The target was the DUF3263 domain-containing protein from Corynebacterium.

Target sequence: MDDDQAEADAADGGIVFDDAALLAFEKAHPRPSGKKDDLIRERGLTPVSYYQRLNKLIDTAWAREKYPVMLAQLERLRKI

Starting nanobody, numbered sequentially along the chain: EVQLVESGGGLVQAGGSLRLSCVASGITLSSYFVAWYRQPPGNERDWVATIRGGLPYYADSVKGRFTVSRDNAKNTLYLQMNSLEPEDTATYYCWDGYRSIWGQGTLVTVSS

A model of the two together, with the target as the first chain:
């Protein structure tokens, strides 16, 4: 573990890439790109784990209530 | 039962071409997110190309040389790799982002 920031003393309620932040991030960066992946890593996730979490959130009523247009679009993309 | 199987890797000289295939069985590849990743020797898996919603997206390092495509009737994802460089040497993996499953990979070695 490389500790570039000797004390990453971010406030306990500070920068946490929780489900709400993840959905806000997807709304801001909807298209796949190398830059999106880099930004995801800067926030402490791997791109694969990010998409795994996003895919689980699509199935929740909470996310659909908060982002109805985006979630409807994501649900349509799942259909074959 | 559910798996992705990559094929088409091999040894090729720089400037050459290869076409990789990823056949899905037990599931239908969705339109949500299907992708190619690669893992160079001793390195992390890096994103190569994605089809999402029917549109292709590419890492900067492969734009103009690689083409991702999909044949829904064959349930297969393709990666056409042209103008190969030694830096493209890696194990190439197919990933279905809807189900979060990986194939076992196919090795591509590009010699100078």
């Amino acid at each position: 573990m490389d500790d570039d920031q000797a004390e990453a003393d971010a406030a306990d309620g500070g920068i946490v890439f929780d489900d709400a932040a993840l959905l806000a991030f997807e709304k801001a960066h909807p298209r796949p790109s190398g830059k999106k992946d880099d930004l995801i890593r800067e926030r402490g996730l791997t791109p694969v784990s990010y998409y795994q979490r996003l895919n689980k959130l699509i199935d929740t009523a909470w996310a659909r209530e908060k982002y109805p247009v985006m979630l409807a679009q994501l649900e349509r993309l799942r259909k074959i | 039962e559910v798996q992705l199987v990559e094929s088409g890797g091999g040894l090729v000289q720089a400037g050459g071409s290869l076409r990789l295939s990823c056949v899905a069985s037990g599931i239908t590849l969705s339109s949500y997110f299907v992708a190619w990743y690669r893992q160079p020797p001793g390195n992390e898996r890096d994103w190569v190309a994605t089809i999402r919603g029917g549109l292709p997206y590419y890492a900067d390092s492969v734009k103009g040389r690689f083409t991702v495509s999909r044949d829904n009737a064959k349930n297969t994802l393709y990666l056409q790799m042209n103008s190969l460089e030694p830096e493209d040497t890696a194990t190439y993996y197919c990933w279905d982002g809807y189900r979060s499953i990986w194939g076992q990979g196919t090795l591509v070695t590009v010699s100078s």

All structures and effects described here were computed, and none was confirmed by experiment.

## Candidate 1: Y57D

Y57D was predicted to impair binding. In the binder's CDR2, Tyr57 had rested against the target's Arg31 and Pro32, and with aspartate no reliable pose emerged. An acid might seem a natural partner for arginine, but the ring's packing surface probably mattered more.

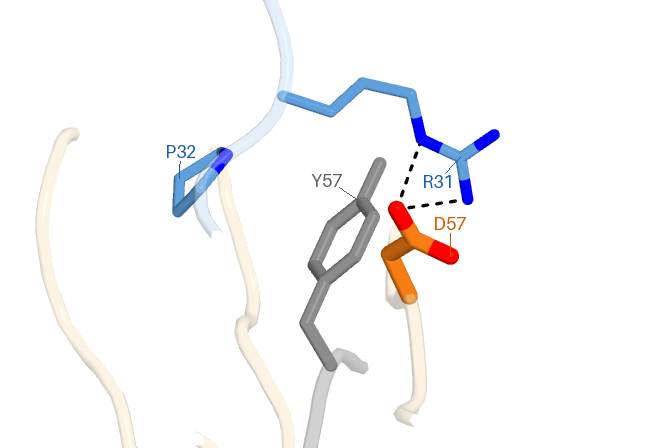
Y57D beside the target's Arg31 and Pro32, with the old side chain gray, the new one orange and target residues blue. Throughout, dashed lines are the polar contacts of just the one model drawn; the description keeps to bonds found in a majority of the models.

## Candidate 2: Y32F/F33L/R52N

Computed binding went down with Y32F/F33L/R52N. In CDR1, Tyr32 had lain against the target's Asn55, Ile58, Leu77 and Arg78, and Phe33 against its Pro32 and Tyr51. In CDR2, Arg52 had formed a salt bridge with target Glu26. Every replacement was smaller, but the complex could not be modelled with confidence, and no single change could be blamed.

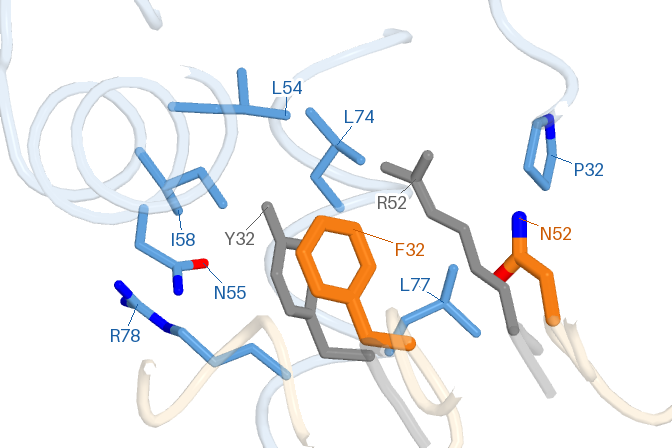
Y32F and R52N among target residues including Pro32, Asn55, Ile58 and Leu77.

## Candidate 3: S30V/S31I/Y57M

S30V/S31I/Y57M lowered computed binding. CDR1's Ser30 had touched target Arg78, while binder Ser31 had made a backbone-to-backbone hydrogen bond with target Leu77. The new pose was uncertain. The cost may have come from the branched hydrophobic side chains, from losing the ring at binder position 57, or from both.

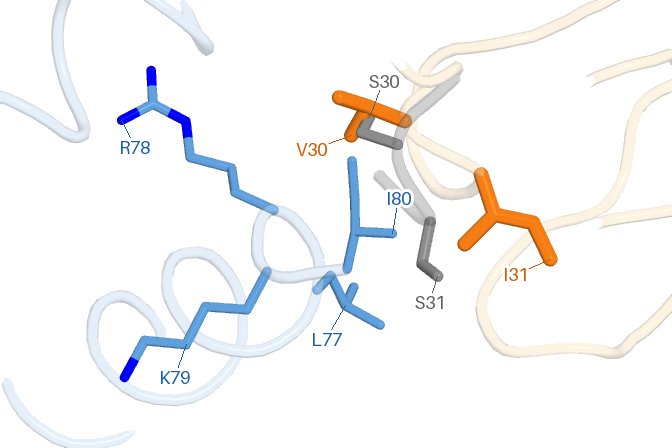
S31I and S30V laid onto the earlier design's pose, near target Leu77, Arg78, Lys79 and Ile80.

## Candidate 4: S30N

With S30N, computed binding probably went down. A longer amide replaced the small serine beside target Arg78, and the resulting model was too uncertain to explain the effect.

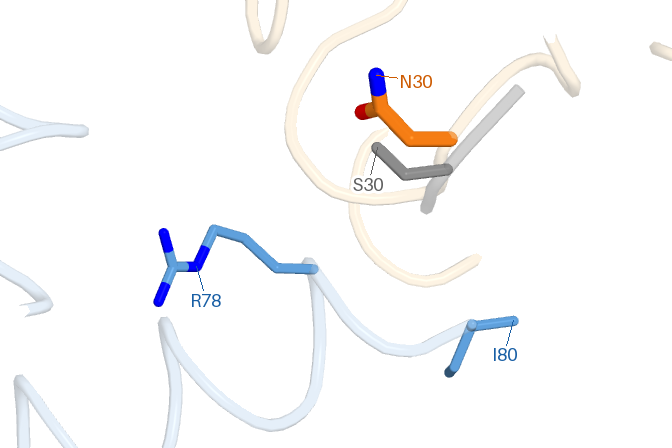
S30N next to target Arg78 and Ile80.

## Candidate 5: S31K/Y32W

The pair S31K/Y32W was predicted to impair binding, leaving the starting design as the current lead. Both original CDR1 residues had hydrogen-bonded through their backbones to that of target Leu77. Tryptophan may have been too bulky, or lysine repelled by target Lys79, but no dependable pose was available to support either idea.

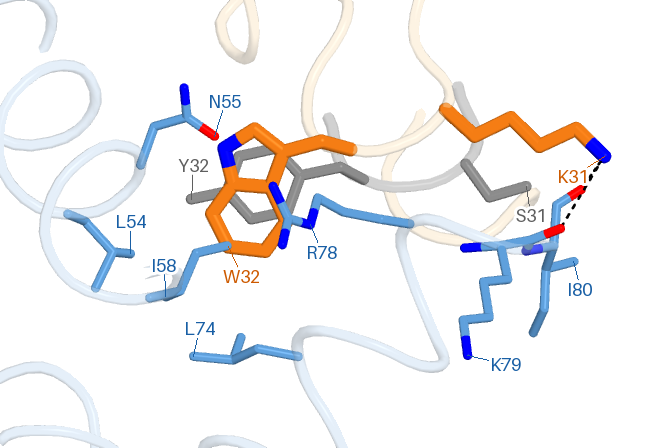
Y32W and S31K with target residues including Asn55, Ile58, Arg78 and Lys79.

## Candidate 6: S31D

Computed binding went up with S31D, and this candidate became the current lead. The binder's Asp31 kept the backbone hydrogen bond to target Leu77 and also packed against that residue. Its negative charge may have suited the neighboring Arg78 and Lys79 of the target, although no salt bridge appeared in this model.

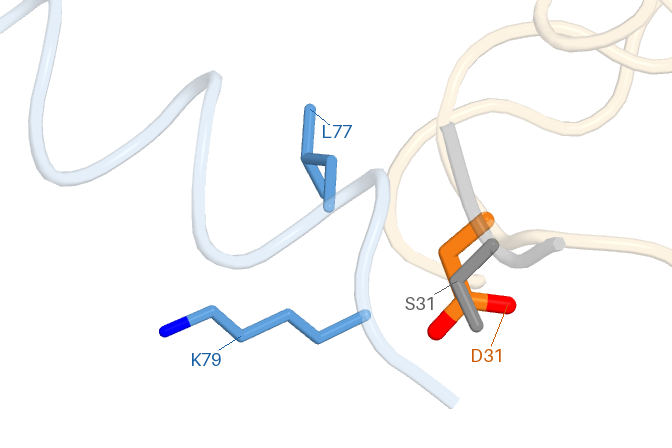
S31D beside target Leu77 and Lys79.

## Candidate 7: Y98E

Y98E sent computed binding sharply down and was not kept. In CDR3, Tyr98 had leaned on target Arg78 while its backbone hydrogen-bonded to target Asn55. With glutamate, the binder could not be placed reliably. In this setting, a complementary charge apparently did not make up for the lost aromatic packing.

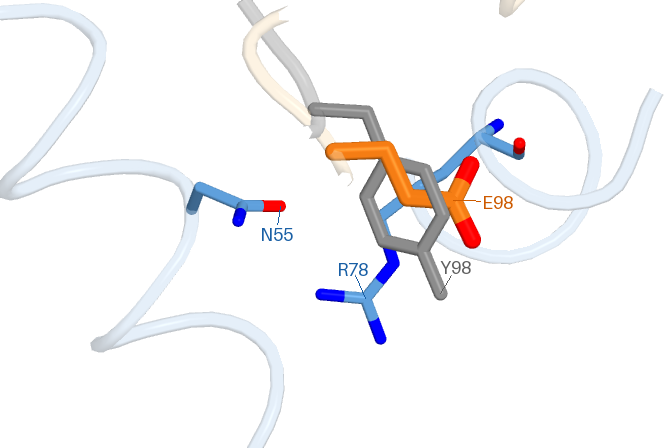
Y98E with target Asn55 and Arg78.

## Candidate 8: D31W/F33Y

D31W/F33Y was predicted to improve binding, and both changes entered the current lead. Like the aspartate before it, binder Trp31 packed against target Leu77 and bonded to its backbone. Binder Tyr33 retained phenylalanine's contacts with target Pro32 and Tyr51, and the binder's Thr50 newly reached that proline. Such similar contacts did little to explain the gain or to show which change produced it.

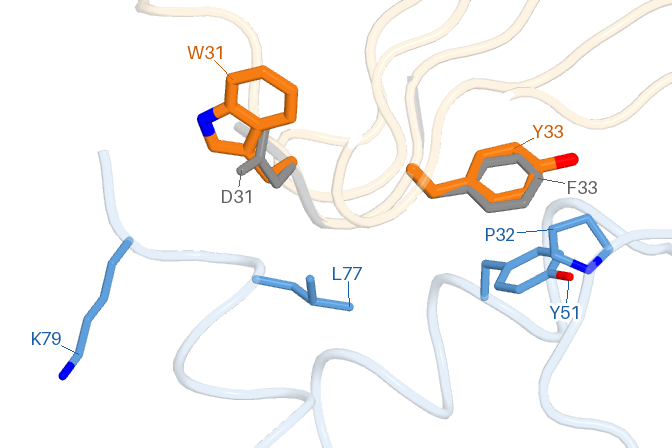
D31W and F33Y near target Pro32, Tyr51, Leu77 and Lys79.

## Candidate 9: W31D/R52Y/Y98E

W31D/R52Y/Y98E raised computed binding and was carried forward. The restored Asp31 formed a salt bridge with target Lys79. At binder position 52, tyrosine replaced arginine's salt bridge to target Glu26 with a hydrogen bond and gave up the bond to the target's Pro30 backbone. It stayed against target Pro32, added packing on target Tyr51 and Leu74, and removed a positive charge from beside target Lys36.

The binder's Glu98 preserved the contacts with target Asn55 and Arg78, touched Ile80, and hydrogen-bonded to the target backbone at Lys79 and Ile80. Elsewhere, binder Tyr32 traded target Arg78 for Leu74, and binder Tyr33 and Thr50 lost touch with target Pro32. Since Y98E alone had been so damaging, its effect seemed to depend on the surrounding residues, or else the other changes outweighed its cost.

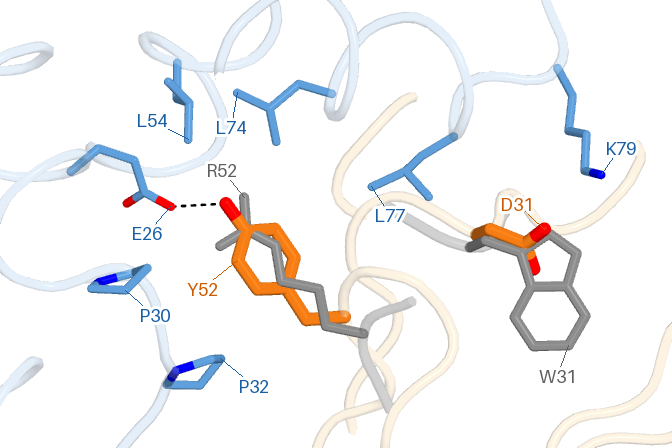
R52Y and W31D with target residues including Glu26, Pro32, Leu74 and Lys79.

## Candidate 10: Y57H

Y57H brought computed binding down. Histidine still lay against target Arg31 and Pro32, so the contacts offered no clear explanation. Its smaller, more polar ring may have covered this loop less well.

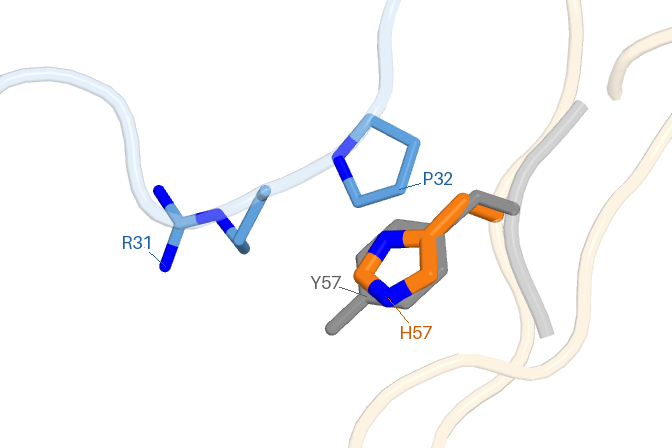
Y57H against target Arg31 and Pro32.

## Candidate 11: Y57E

Y57E was predicted to impair binding severely. Removing the ring that had covered target Arg31 and Pro32 left no trustworthy pose. Together with the aspartate and histidine results, this suggested that the loop favored a broad aromatic face over an opposite charge.

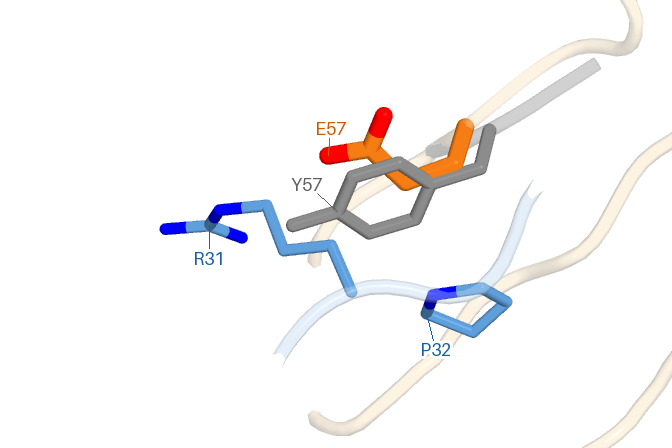
Y57E near target Arg31 and Pro32.

## Candidate 12: Y32L

Computed binding fell steeply with Y32L. In the current lead, binder Tyr32 nestled among the target's helical residues Tyr51, Leu54, Asn55, Ile58 and Leu74, and hydrogen-bonded to the backbone of Tyr51 and Asn55. Leucine gave no convincing complex, plausibly because it lacked both the ring's reach and the hydroxyl.

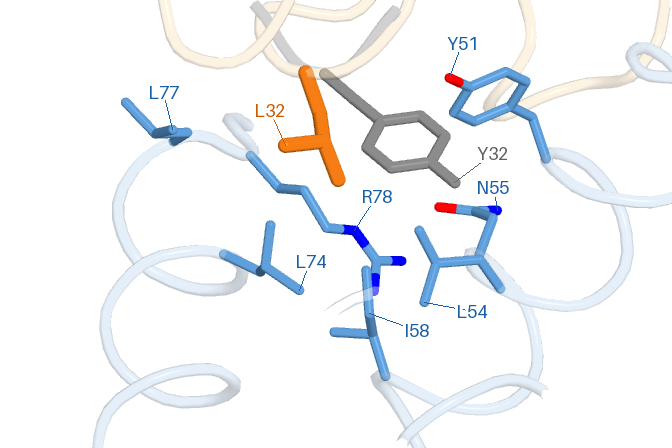
Y32L among target residues including Tyr51, Leu54, Asn55 and Ile58.

## Candidate 13: S30T

S30T was predicted to improve binding and joined the current lead. Serine had only grazed target Leu77 and Lys79, whereas threonine packed against target Arg78. The binder's Tyr32 regained target Arg78, its Tyr33 regained Pro32, and its Tyr52 reached Leu77. In exchange, binder Tyr32 and Tyr52 left target Leu74, and binder Trp95 left target Gln52. The added methyl group may have settled CDR1 while preserving a small, polar side chain.

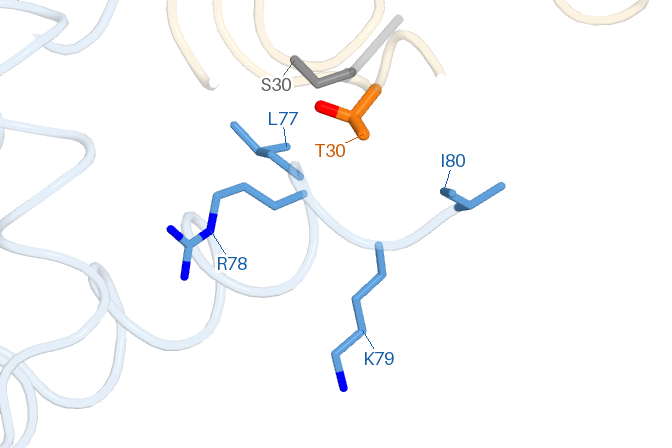
S30T alongside target Leu77, Arg78, Lys79 and Ile80.

## Candidate 14: Y32F

With Y32F, computed binding went down. Phenylalanine occupied much the same site and kept the backbone bond to target Leu77, but the hydrogen bonds to the target backbone at Tyr51 and Asn55 disappeared. Since packing survived, the hydroxyl was the likely source of tyrosine's advantage.

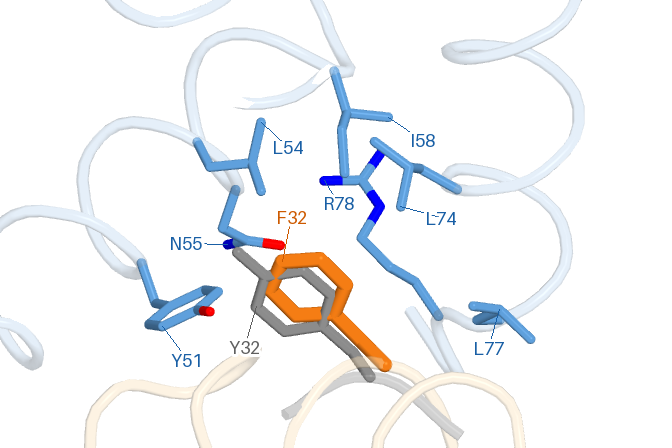
Y32F with target residues including Tyr51, Asn55, Ile58 and Leu77.

## Candidate 15: D31N

D31N reduced computed binding. Although similar in shape to aspartate, asparagine lost the backbone bond to target Leu77 and merely brushed that residue and Ile80. Among other shifts, binder Thr30 came away from target Arg78, and binder Tyr33 from target Pro32. Charge may have helped aspartate position the loop, though the earlier lead with Trp31 had held the backbone bond without it.

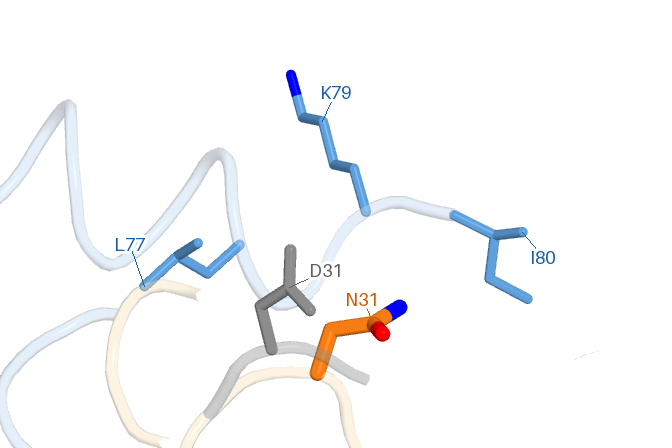
D31N near target Leu77, Lys79 and Ile80.

## Candidate 16: D31S/G53L/Y57V

A large drop in computed binding followed D31S/G53L/Y57V, and the pose became uncertain. The binder lost both the aspartate against target Leu77 and the ring over target Arg31 and Pro32. Leucine also added bulk in CDR2, where Gly53 had only just reached target Leu77. Any of these could have contributed.

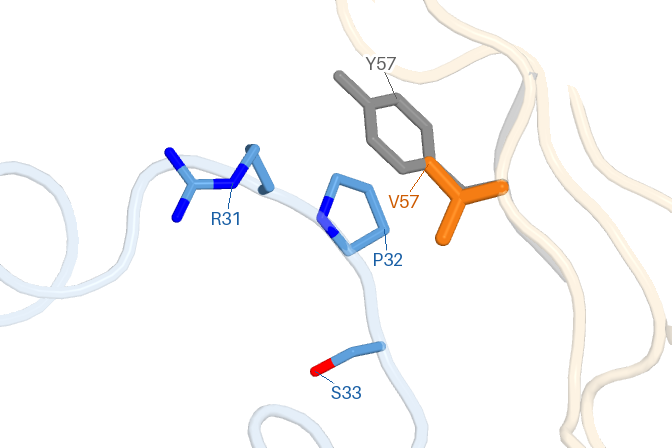
Y57V laid onto the earlier design's pose, beside target Arg31, Pro32 and Ser33.

## Candidate 17: Y33S/Y57H/S100N

Y33S/Y57H/S100N was predicted to impair binding greatly. Binder Tyr33 had packed against target Pro32 and Tyr51, and CDR3's Ser100 against target Gln52, but the new contacts could not be assigned reliably. Y57H alone had cost less, so losing the Tyr33 ring or enlarging residue 100 probably added to the damage.

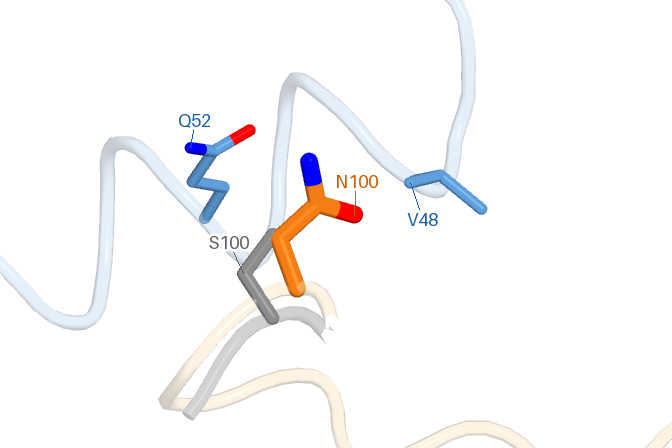
S100N laid onto the earlier design's pose, near target Val48 and Gln52.

## The resulting design and the target's preferences

Candidate 13 was the best overall. It carried S30T/S31D/F33Y/R52Y/Y98E and had a confidently modelled interface, with computed binding far above that of the starting design.

Final sequence: EVQLVESGGGLVQAGGSLRLSCVASGITLTDYYVAWYRQPPGNERDWVATIYGGLPYYADSVKGRFTVSRDNAKNTLYLQMNSLEPEDTATYYCWDGERSIWGQGTLVTVSS

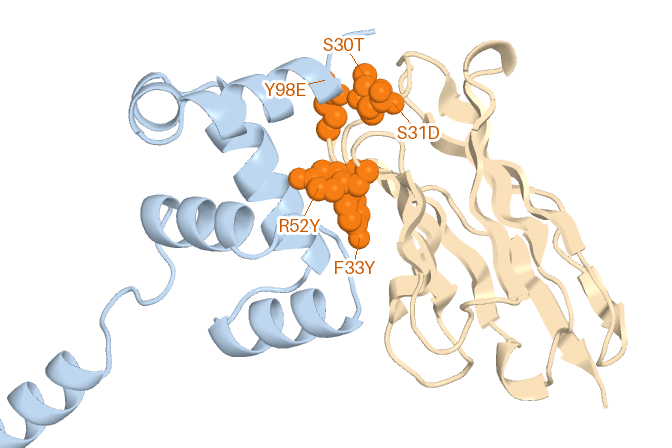
The whole final complex, with the target pale blue, the binder pale orange and side chains that differ from the start as orange spheres.

The predictions favored a largely aromatic binding surface. Binder position 32 did best as tyrosine, with its ring against target Leu54, Asn55, Ile58 and Arg78 and its hydroxyl bonded to the target backbone. Position 57 also did best as tyrosine, covering target Arg31 and Pro32. Binder Tyr33 and Tyr52 shared target Pro32 and Tyr51, with Tyr52 also bonding to target Glu26, although neither change was tested alone. The binder's tryptophans at the interface were never varied: Trp47 lay on target Pro32 through Gly34, and Trp95 and Trp102 on target Val48.

Near the target's C-terminal end, the predictions favored a compact threonine at binder position 30 and a residue at 31 that held the backbone bond to target Leu77, with aspartate outperforming serine and asparagine. Glutamate at 98 was accepted only alongside other changes. They argued against acids or histidine at 57, against leucine or phenylalanine at 32, and against trading an aromatic contact for an opposite charge as a lone change.